User: The target is a putative nucleotidyltransferase from Thermus thermophilus: MATSLDRDKEAVLRALRPYLEGTGTRLFLFGSFARGEGRQASDLDLALLSPVPLKDLMPLLREALEEAPVVRRVDLVDLAEAEPAFRERVLSEGVLWAEF
The starting nanobody: EVQLQASGGGLVQAGGSLRLSCAASRSIADMILLGWYRQAPGKQRELVASIHRGGVIIYPDSVKGRFAISRDNAENTVYLQMNSLKPEDTAVYYCNTVDRSKERFWGQGTQVTVSS

The predicted pose of the binder on its target:
């Protein structure tokens, strides 16, 4: 039996893969769910680390996630543009969901 | 289903240029992604260039400034202009589309060989 988070993961991957396949991008879950502290009302915090520049693609990726069947509010961060301390924390504490 | 026919590969000396073409069997105007990928022996297939809806174009650093993707909606054709070719660009090149149903279609590859 799949959990609510497992269903969210599947929906997220289905929404993003059309855009990210073959790019070498990694997707991480971070924040409360990655720490095992997530609640029903918690946001779904997602981060991308990509060897290709995603800045101009990010609006399309966020739009795809808004259209996906994910009930939770989803935040999507581009780690290439993030502060180094934040990027390091996500890489150390985050859960790898996919490599595209 | 979309059928894609890639052509324009060949043998070229380093520093040379080639132009690849990819003819689609139906309209490309509303595809969410038009792209070129390549695969060298023993390596995974990798993105070379893509056009996304809204005109967003992505290149990896390895080809940026040397390669240019373009499209001609009237002819249902996607192009890849490759300049300043290097031996490291040697690969089979594949065109690719993703339609509005998010289904991905691949063309047959065309070989590009860059000699030093």
């Amino acid at each position: 039996m799949a959990t609510s988070l497992d269903r969210d993961k599947e929906a997220v991957l289905r929404a993003l893969r059309p855009y990210l396949e073959g790019t070498g991008t990694r997707l991480f879950l971070f924040g409360s769910f990655a720490r095992g502290e997530g609640r029903q009302a918690s946001d779904l915090d997602l981060a991308l680390l990509s060897p290709v520049p995603l800045k101009d693609l990010m609006p399309l990726l966020r739009e795809a996630l808004e259209e996906a069947p994910v009930v939770r509010r989803v935040d999507l961060v581009d780690l290439a543009e993030a502060e180094p301390a934040f990027r390091e924390r996500v890489l150390s504490e985050g859960v790898l969901w996919a490599e595209f | 289903e979309v059928q894609l026919q890639a052509s324009g590969g060949g043998l070229v000396q380093a520093g040379g240029s080639l132009r690849l073409s990819c003819a689609a069997s139906r309209s490309i105007a509303d595809m969410i992604l038009l792209g070129w990928y390549r695969q060298a022996p023993g390596k995974q297939r990798e993105l070379v260039a893509s056009i996304h809806r809204g005109g967003v174009i992505i290149y990896p650093d390895s080809v940026k400034g040397r390669f240019a993707i373009s499209r001609d909606n009237a002819e249902n054709t996607v192009y890849l202009q490759m300049n300043s070719l290097k031996p490291e660009d040697t690969a089979v090149y594949y065109c690719n589309t993703v339609d509005r149903s998010k289904e991905r279609f691949w063309g047959q590859g065309t070989q590009v060989t860059v000699s030093s």
Where do they meet?

Expert: The site spans the target's helical residues Arg14 to Tyr19 and Asp56 to Glu63, plus loop residues Glu21 to Thr23 and Val52 to Leu54. All structures and binding effects here are computed, not measured. Numbering is sequential along each chain. Substitutions are in the binder, and each mutant is compared with its parent, the best design so far.

User: In CDR3, Val98 grazes target Pro18 and Lys102 packs against it. What happens to binding with V98I/K102D?

Expert: Predicted binding drops sharply. Ile98 packs on Pro18, but Asp102 has no steady contact, perhaps because it is too short to replace lysine's long hydrocarbon stem.

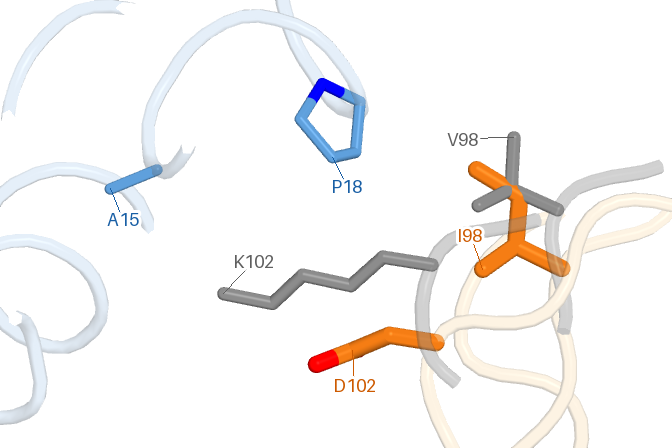
V98I/K102D beside target Ala15 and Pro18, with old side chains gray, new ones orange and target residues blue. Here and below, any dashes link polar atoms that lie close in one sampled model; the discussion ignores those that don't recur across predictions.

User: In CDR2, Ile58 rests on target Val52 and Tyr59 brushes Pro53. How does I58W/Y59P stack up?

Expert: Far behind the parent in the predictions, with no reliable pose. Tryptophan may crowd the interface, or proline may distort the backbone.

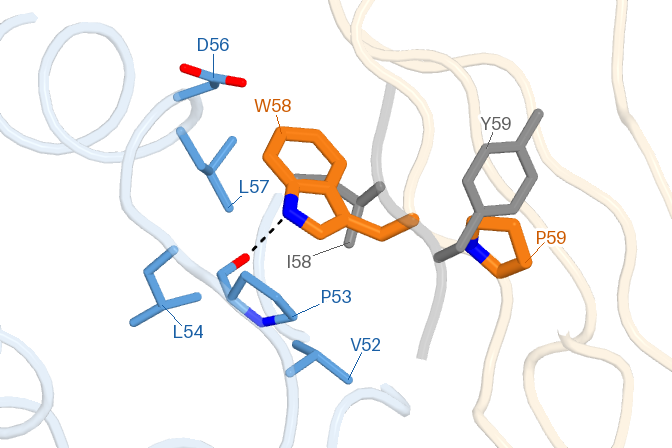
I58W/Y59P near target Val52, Pro53 and Leu57.

User: CDR2's Arg53 lies on target Leu60 and forms a salt bridge with Glu63, while Val56 contacts Asp56 and Leu60. Which binds more tightly, R53Y/V56G or the parent?

Expert: The parent, by a wide predicted margin. The mutant cannot be placed confidently, plausibly because it gives up both a positive charge and a nonpolar side chain.

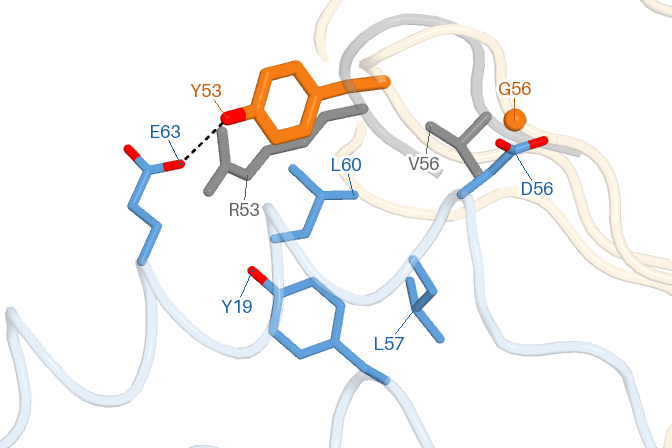
R53Y/V56G near target Asp56, Leu60 and Glu63.

User: CDR2's His52 packs on target Tyr19 and Leu57. CDR3's Arg104 hydrogen-bonds to the Pro18 backbone and leans on Glu21. Is H52Y/R104G positive, negative or null for affinity?

Expert: Negative, as computed. Tyr52 keeps the packing and adds a hydrogen bond to the Tyr19 backbone, but Gly104 holds nothing and Arg53 leaves Leu60. These losses seem to outweigh the gains, which include a salt bridge from Lys102 to target Glu67.

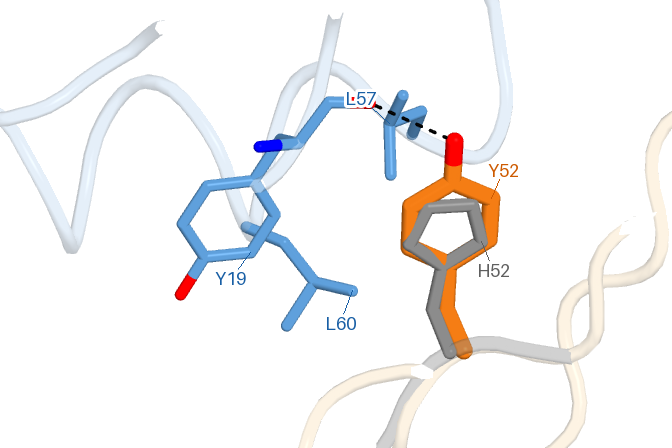
H52Y beside target Tyr19, Leu57 and Leu60.

User: Tyr59 and Val98 only skim target Pro53 and Pro18, respectively. Would Y59V/V98I bind less well than the parent?

Expert: Yes, it is predicted to. Val59 still skims Pro53. Ile98 packs on Pro18, while Lys102 leaves it for target Glu67, so one contact may simply displace another.

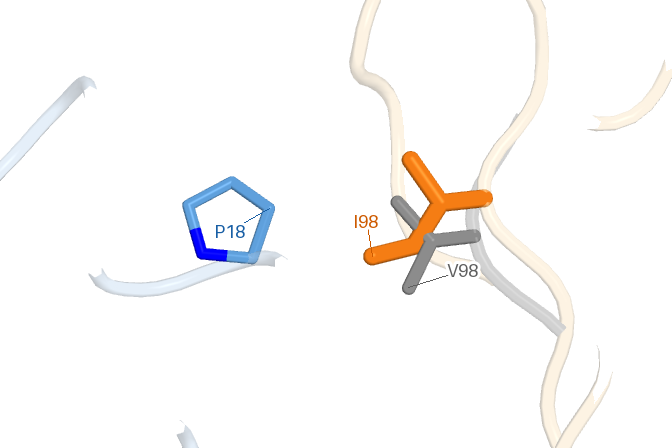
V98I beside target Pro18.

User: CDR1's Ile32 lightly touches target Pro18 and Tyr19, and Tyr59 grazes Pro53. What does I32L/Y59L do to binding?

Expert: Predicted binding increases, making this the new parent. Leu32 and neighbouring Leu33 settle on target Tyr19, Leu59 stays peripheral, and Arg53 leaves Leu60. Better coverage of the tyrosine ring may help, though neither substitution is isolated.

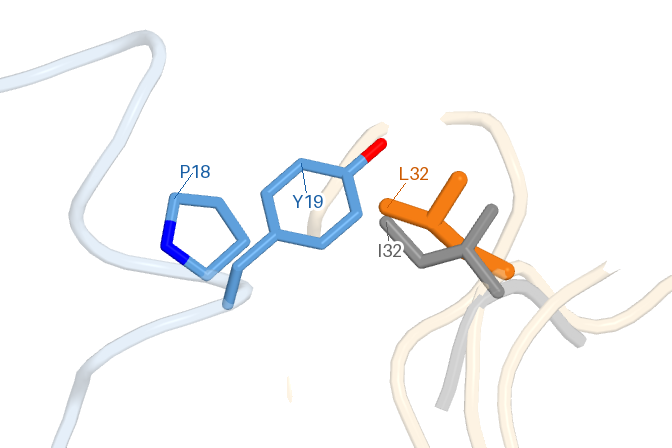
I32L beside target Pro18 and Tyr19.

User: Val56 sits against target Asp56, Leu57 and Leu60, and Arg104 holds Pro18 and Glu21. Where does V56L/R104K stand?

Expert: Far behind, the predictions say, and its pose is uncertain. Both changes look conservative, but leucine branches differently from valine, and lysine lacks arginine's broad, flat tip. Either could spoil the fit.

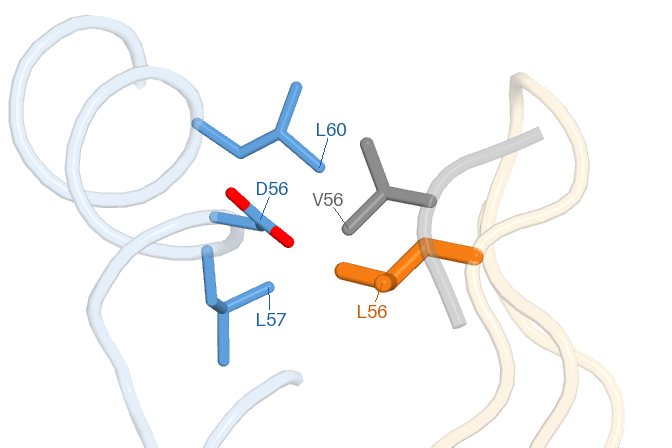
V56L beside target Asp56, Leu57 and Leu60.

User: Leu33 contacts target Tyr19, and Ile58 covers Val52 and Leu57. Is L33Y/I58K or the parent the tighter binder?

Expert: The parent is expected to be much tighter, and the mutant has no dependable pose. Putting lysine's charge on a hydrophobic patch is a likely cost, though Tyr33 may contribute.

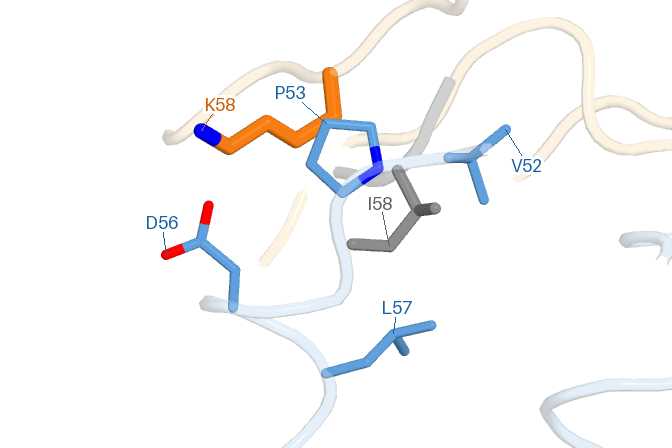
I58K near target Val52 and Leu57.

User: Val56 nestles against target Asp56, Leu57 and Leu60, while Leu59 brushes Val52 and Pro53. How do you rate V56D/L59I?

Expert: Strongly negative for predicted affinity, with no trustworthy pose. The new aspartate would face two leucines and the target's own Asp56, probably an unfavorable setting for a negative charge.

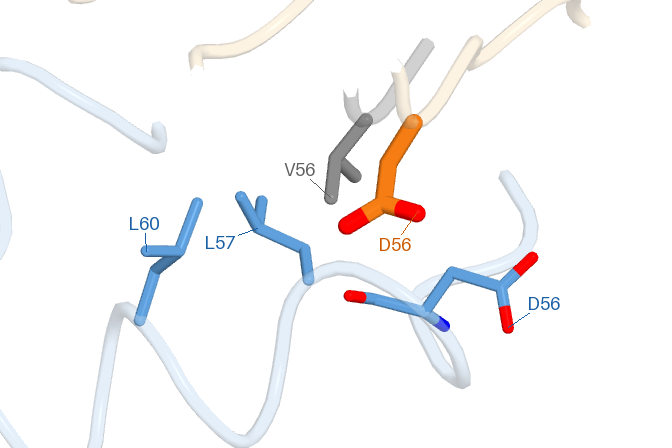
V56D beside target Asp56, Leu57 and Leu60.

User: Arg53 pairs with target Glu63, and Ile58 packs on Val52 and Leu57. Would R53Y/I58L weaken binding?

Expert: Yes, greatly, as modelled. Leu58 keeps both contacts and binder Pro60 gains one with Val52, but Tyr53 merely grazes Leu60 and Leu33 leaves Tyr19. The missing salt bridge is a plausible cause.

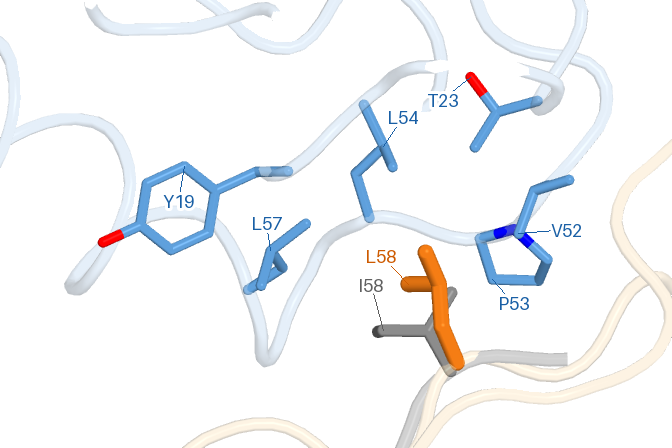
I58L near target Val52, Leu54 and Leu57.

User: His52 lies against target Tyr19 and Leu57, while Gly55 has no lasting contact. What happens with H52F/G55D?

Expert: Computed binding rises, and this mutant becomes the parent. Phe52 keeps both contacts and reaches Leu60 too, although Leu33 slips off Tyr19. A nonpolar ring probably suits this hydrophobic cluster. Asp55 makes no steady contact, but an indirect contribution remains possible.

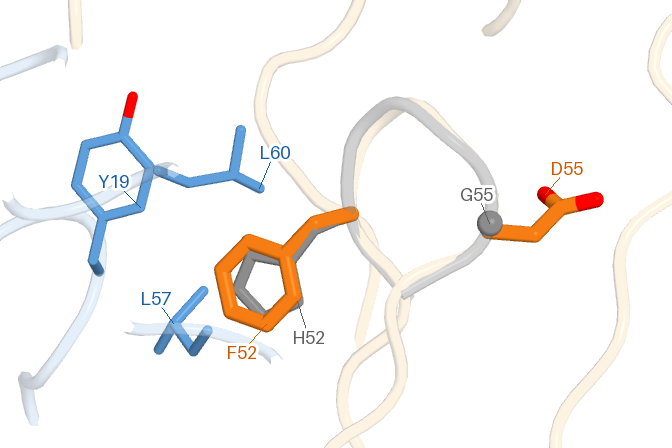
H52F/G55D near target Tyr19, Leu57 and Leu60.

User: Leu32 now only brushes target Tyr19, while Phe52 packs on Tyr19, Leu57 and Leu60. How does L32F/F52N compare?

Expert: It falls far behind in predicted binding and has no clear pose. Small, polar asparagine probably cannot cover what the ring covers, and Phe32 may add crowding.

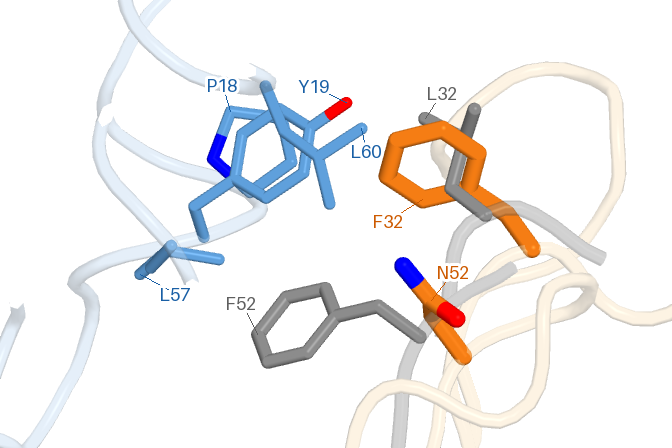
L32F/F52N near target Pro18, Tyr19, Leu57 and Leu60.

User: Leu32 grazes target Tyr19, and Leu33 grazes both Pro18 and Tyr19. Which binds more tightly, L32I/L33Q or the parent?

Expert: The mutant, by prediction, so it is carried forward. The restored Ile32 packs on Pro18 and Tyr19, and Val98 closes onto Pro18. Gln33 hardly touches the target, but may let its neighbours sit more snugly.

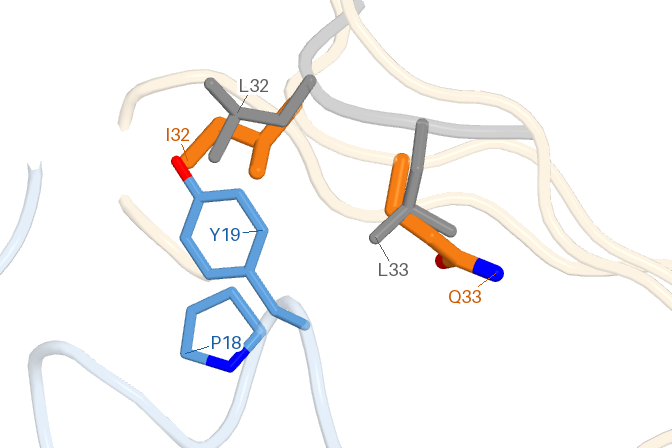
L32I/L33Q beside target Pro18 and Tyr19.

User: Lys102 rests on target Pro18, near the like-charged Arg14. Arg104 hydrogen-bonds to the Pro18 backbone and contacts Glu21. How would you rate K102L/R104W?

Expert: Null, most likely: predicted affinity is about equal, so the parent stays. Leu102 packs on Arg14, binder Ser101 hydrogen-bonds to that residue, and Trp104 spreads over Arg17, Pro18 and Glu21. Broader packing and less repulsion may offset the loss of Arg104's hydrogen bond.

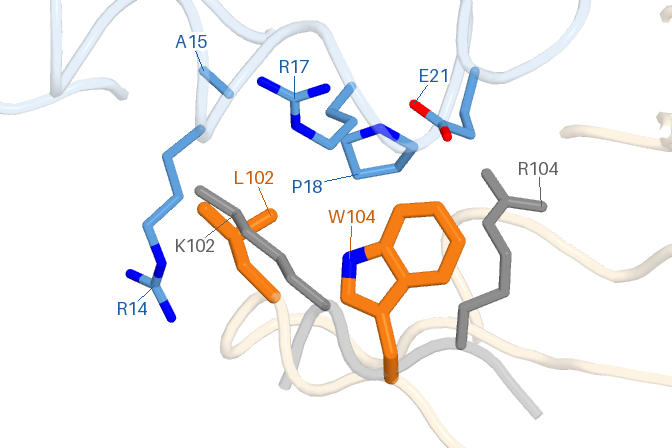
K102L/R104W near target Arg14, Arg17, Pro18 and Glu21.

User: Arg53 bridges to target Glu63, and Leu59 skims Val52 and Pro53. Would R53L/L59F bind less well?

Expert: Yes, it is expected to. Phe59 remains marginal, Leu53 just brushes Leu60, and Val98 loses its packing on Pro18. Nothing appears to make up for the salt bridge.

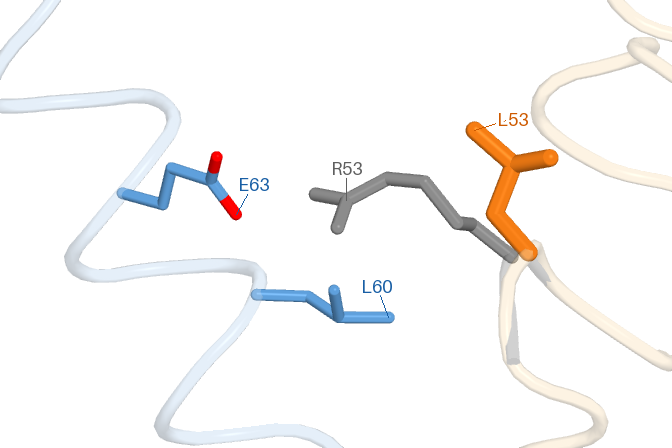
R53L beside target Leu60 and Glu63.

User: Ile58 covers target Val52 and Leu57, and Arg104 engages Pro18 and Glu21. What does I58M/R104L do?

Expert: Predicted binding decreases. Met58 keeps both contacts, whereas Leu104 only grazes Glu21. Leucine offers neither arginine's hydrogen bond nor tryptophan's broad surface, which may explain the drop.

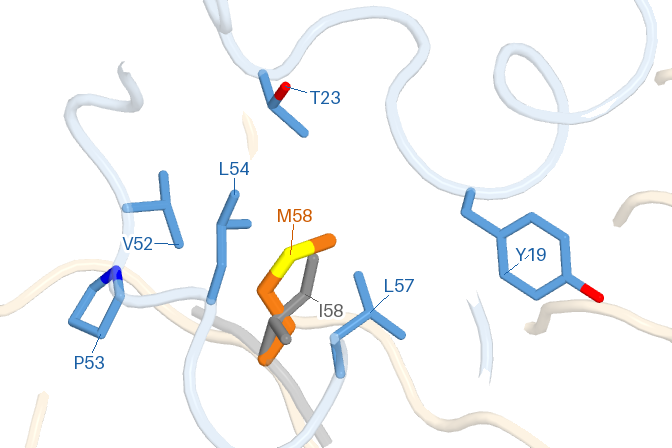
I58M near target Val52, Leu54 and Leu57.

User: Phe52 spans target Tyr19, Leu57 and Leu60, and Arg53 pairs with Glu63. How does F52H/R53G measure up?

Expert: Far behind the parent, as computed. His52 retains Tyr19 and Leu57 but loses Leu60, Gly53 cannot form the salt bridge, and Val98 loosens from Pro18. Both substitutions probably weaken the hold on the same target helix.

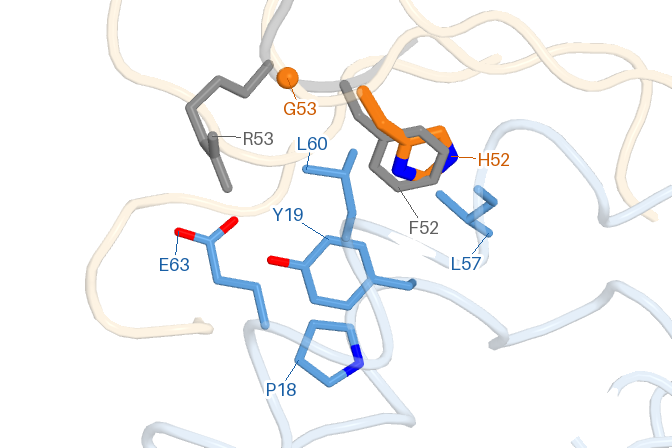
F52H/R53G near target Tyr19, Leu57, Leu60 and Glu63.

User: Which design is best overall?

Expert: The one carrying L33Q/H52F/G55D/Y59L, with position 32 back at isoleucine. It has a confidently modelled interface and far better predicted binding than the start.

Its sequence: EVQLQASGGGLVQAGGSLRLSCAASRSIADMIQLGWYRQAPGKQRELVASIFRGDVIILPDSVKGRFAISRDNAENTVYLQMNSLKPEDTAVYYCNTVDRSKERFWGQGTQVTVSS

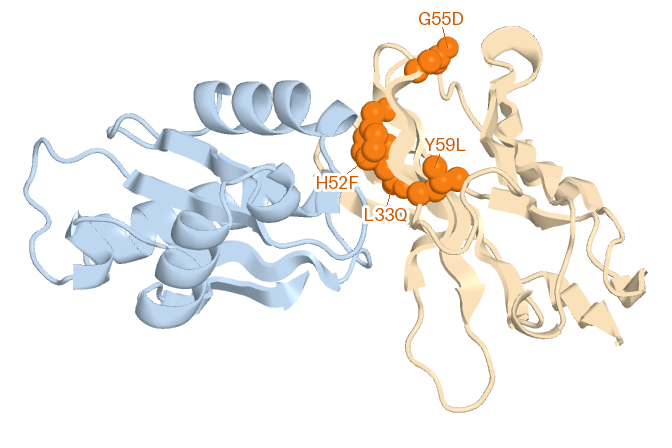
The whole final complex, with the target pale blue, the binder pale orange and side chains that differ from the start as orange spheres.

User: What does this target want from a binder?

Expert: The predictions favor a hydrophobic CDR2 face: Phe52 against target Tyr19, Leu57 and Leu60, compact Val56 beside it, and Ile58 over target Val52 and Leu57. At its edge, Arg53 supplies a positive charge for target Glu63.

They also favor nonpolar packing on target Pro18 from Ile32, Val98 and the stem of Lys102. Position 104 suits a large side chain, either hydrogen-bonding arginine or, alongside Leu102, tryptophan. Framework Tyr37 and Leu47 hydrogen-bond to the backbone of target Glu21 and Gly22, though neither is varied here.

Since every substitution comes paired, individual blame is uncertain. The predictions nonetheless argue against charge at binder positions 56 or 58, resizing Val56, a small polar residue at 52, aspartate at 102, glycine, leucine or lysine at 104, and giving up Arg53.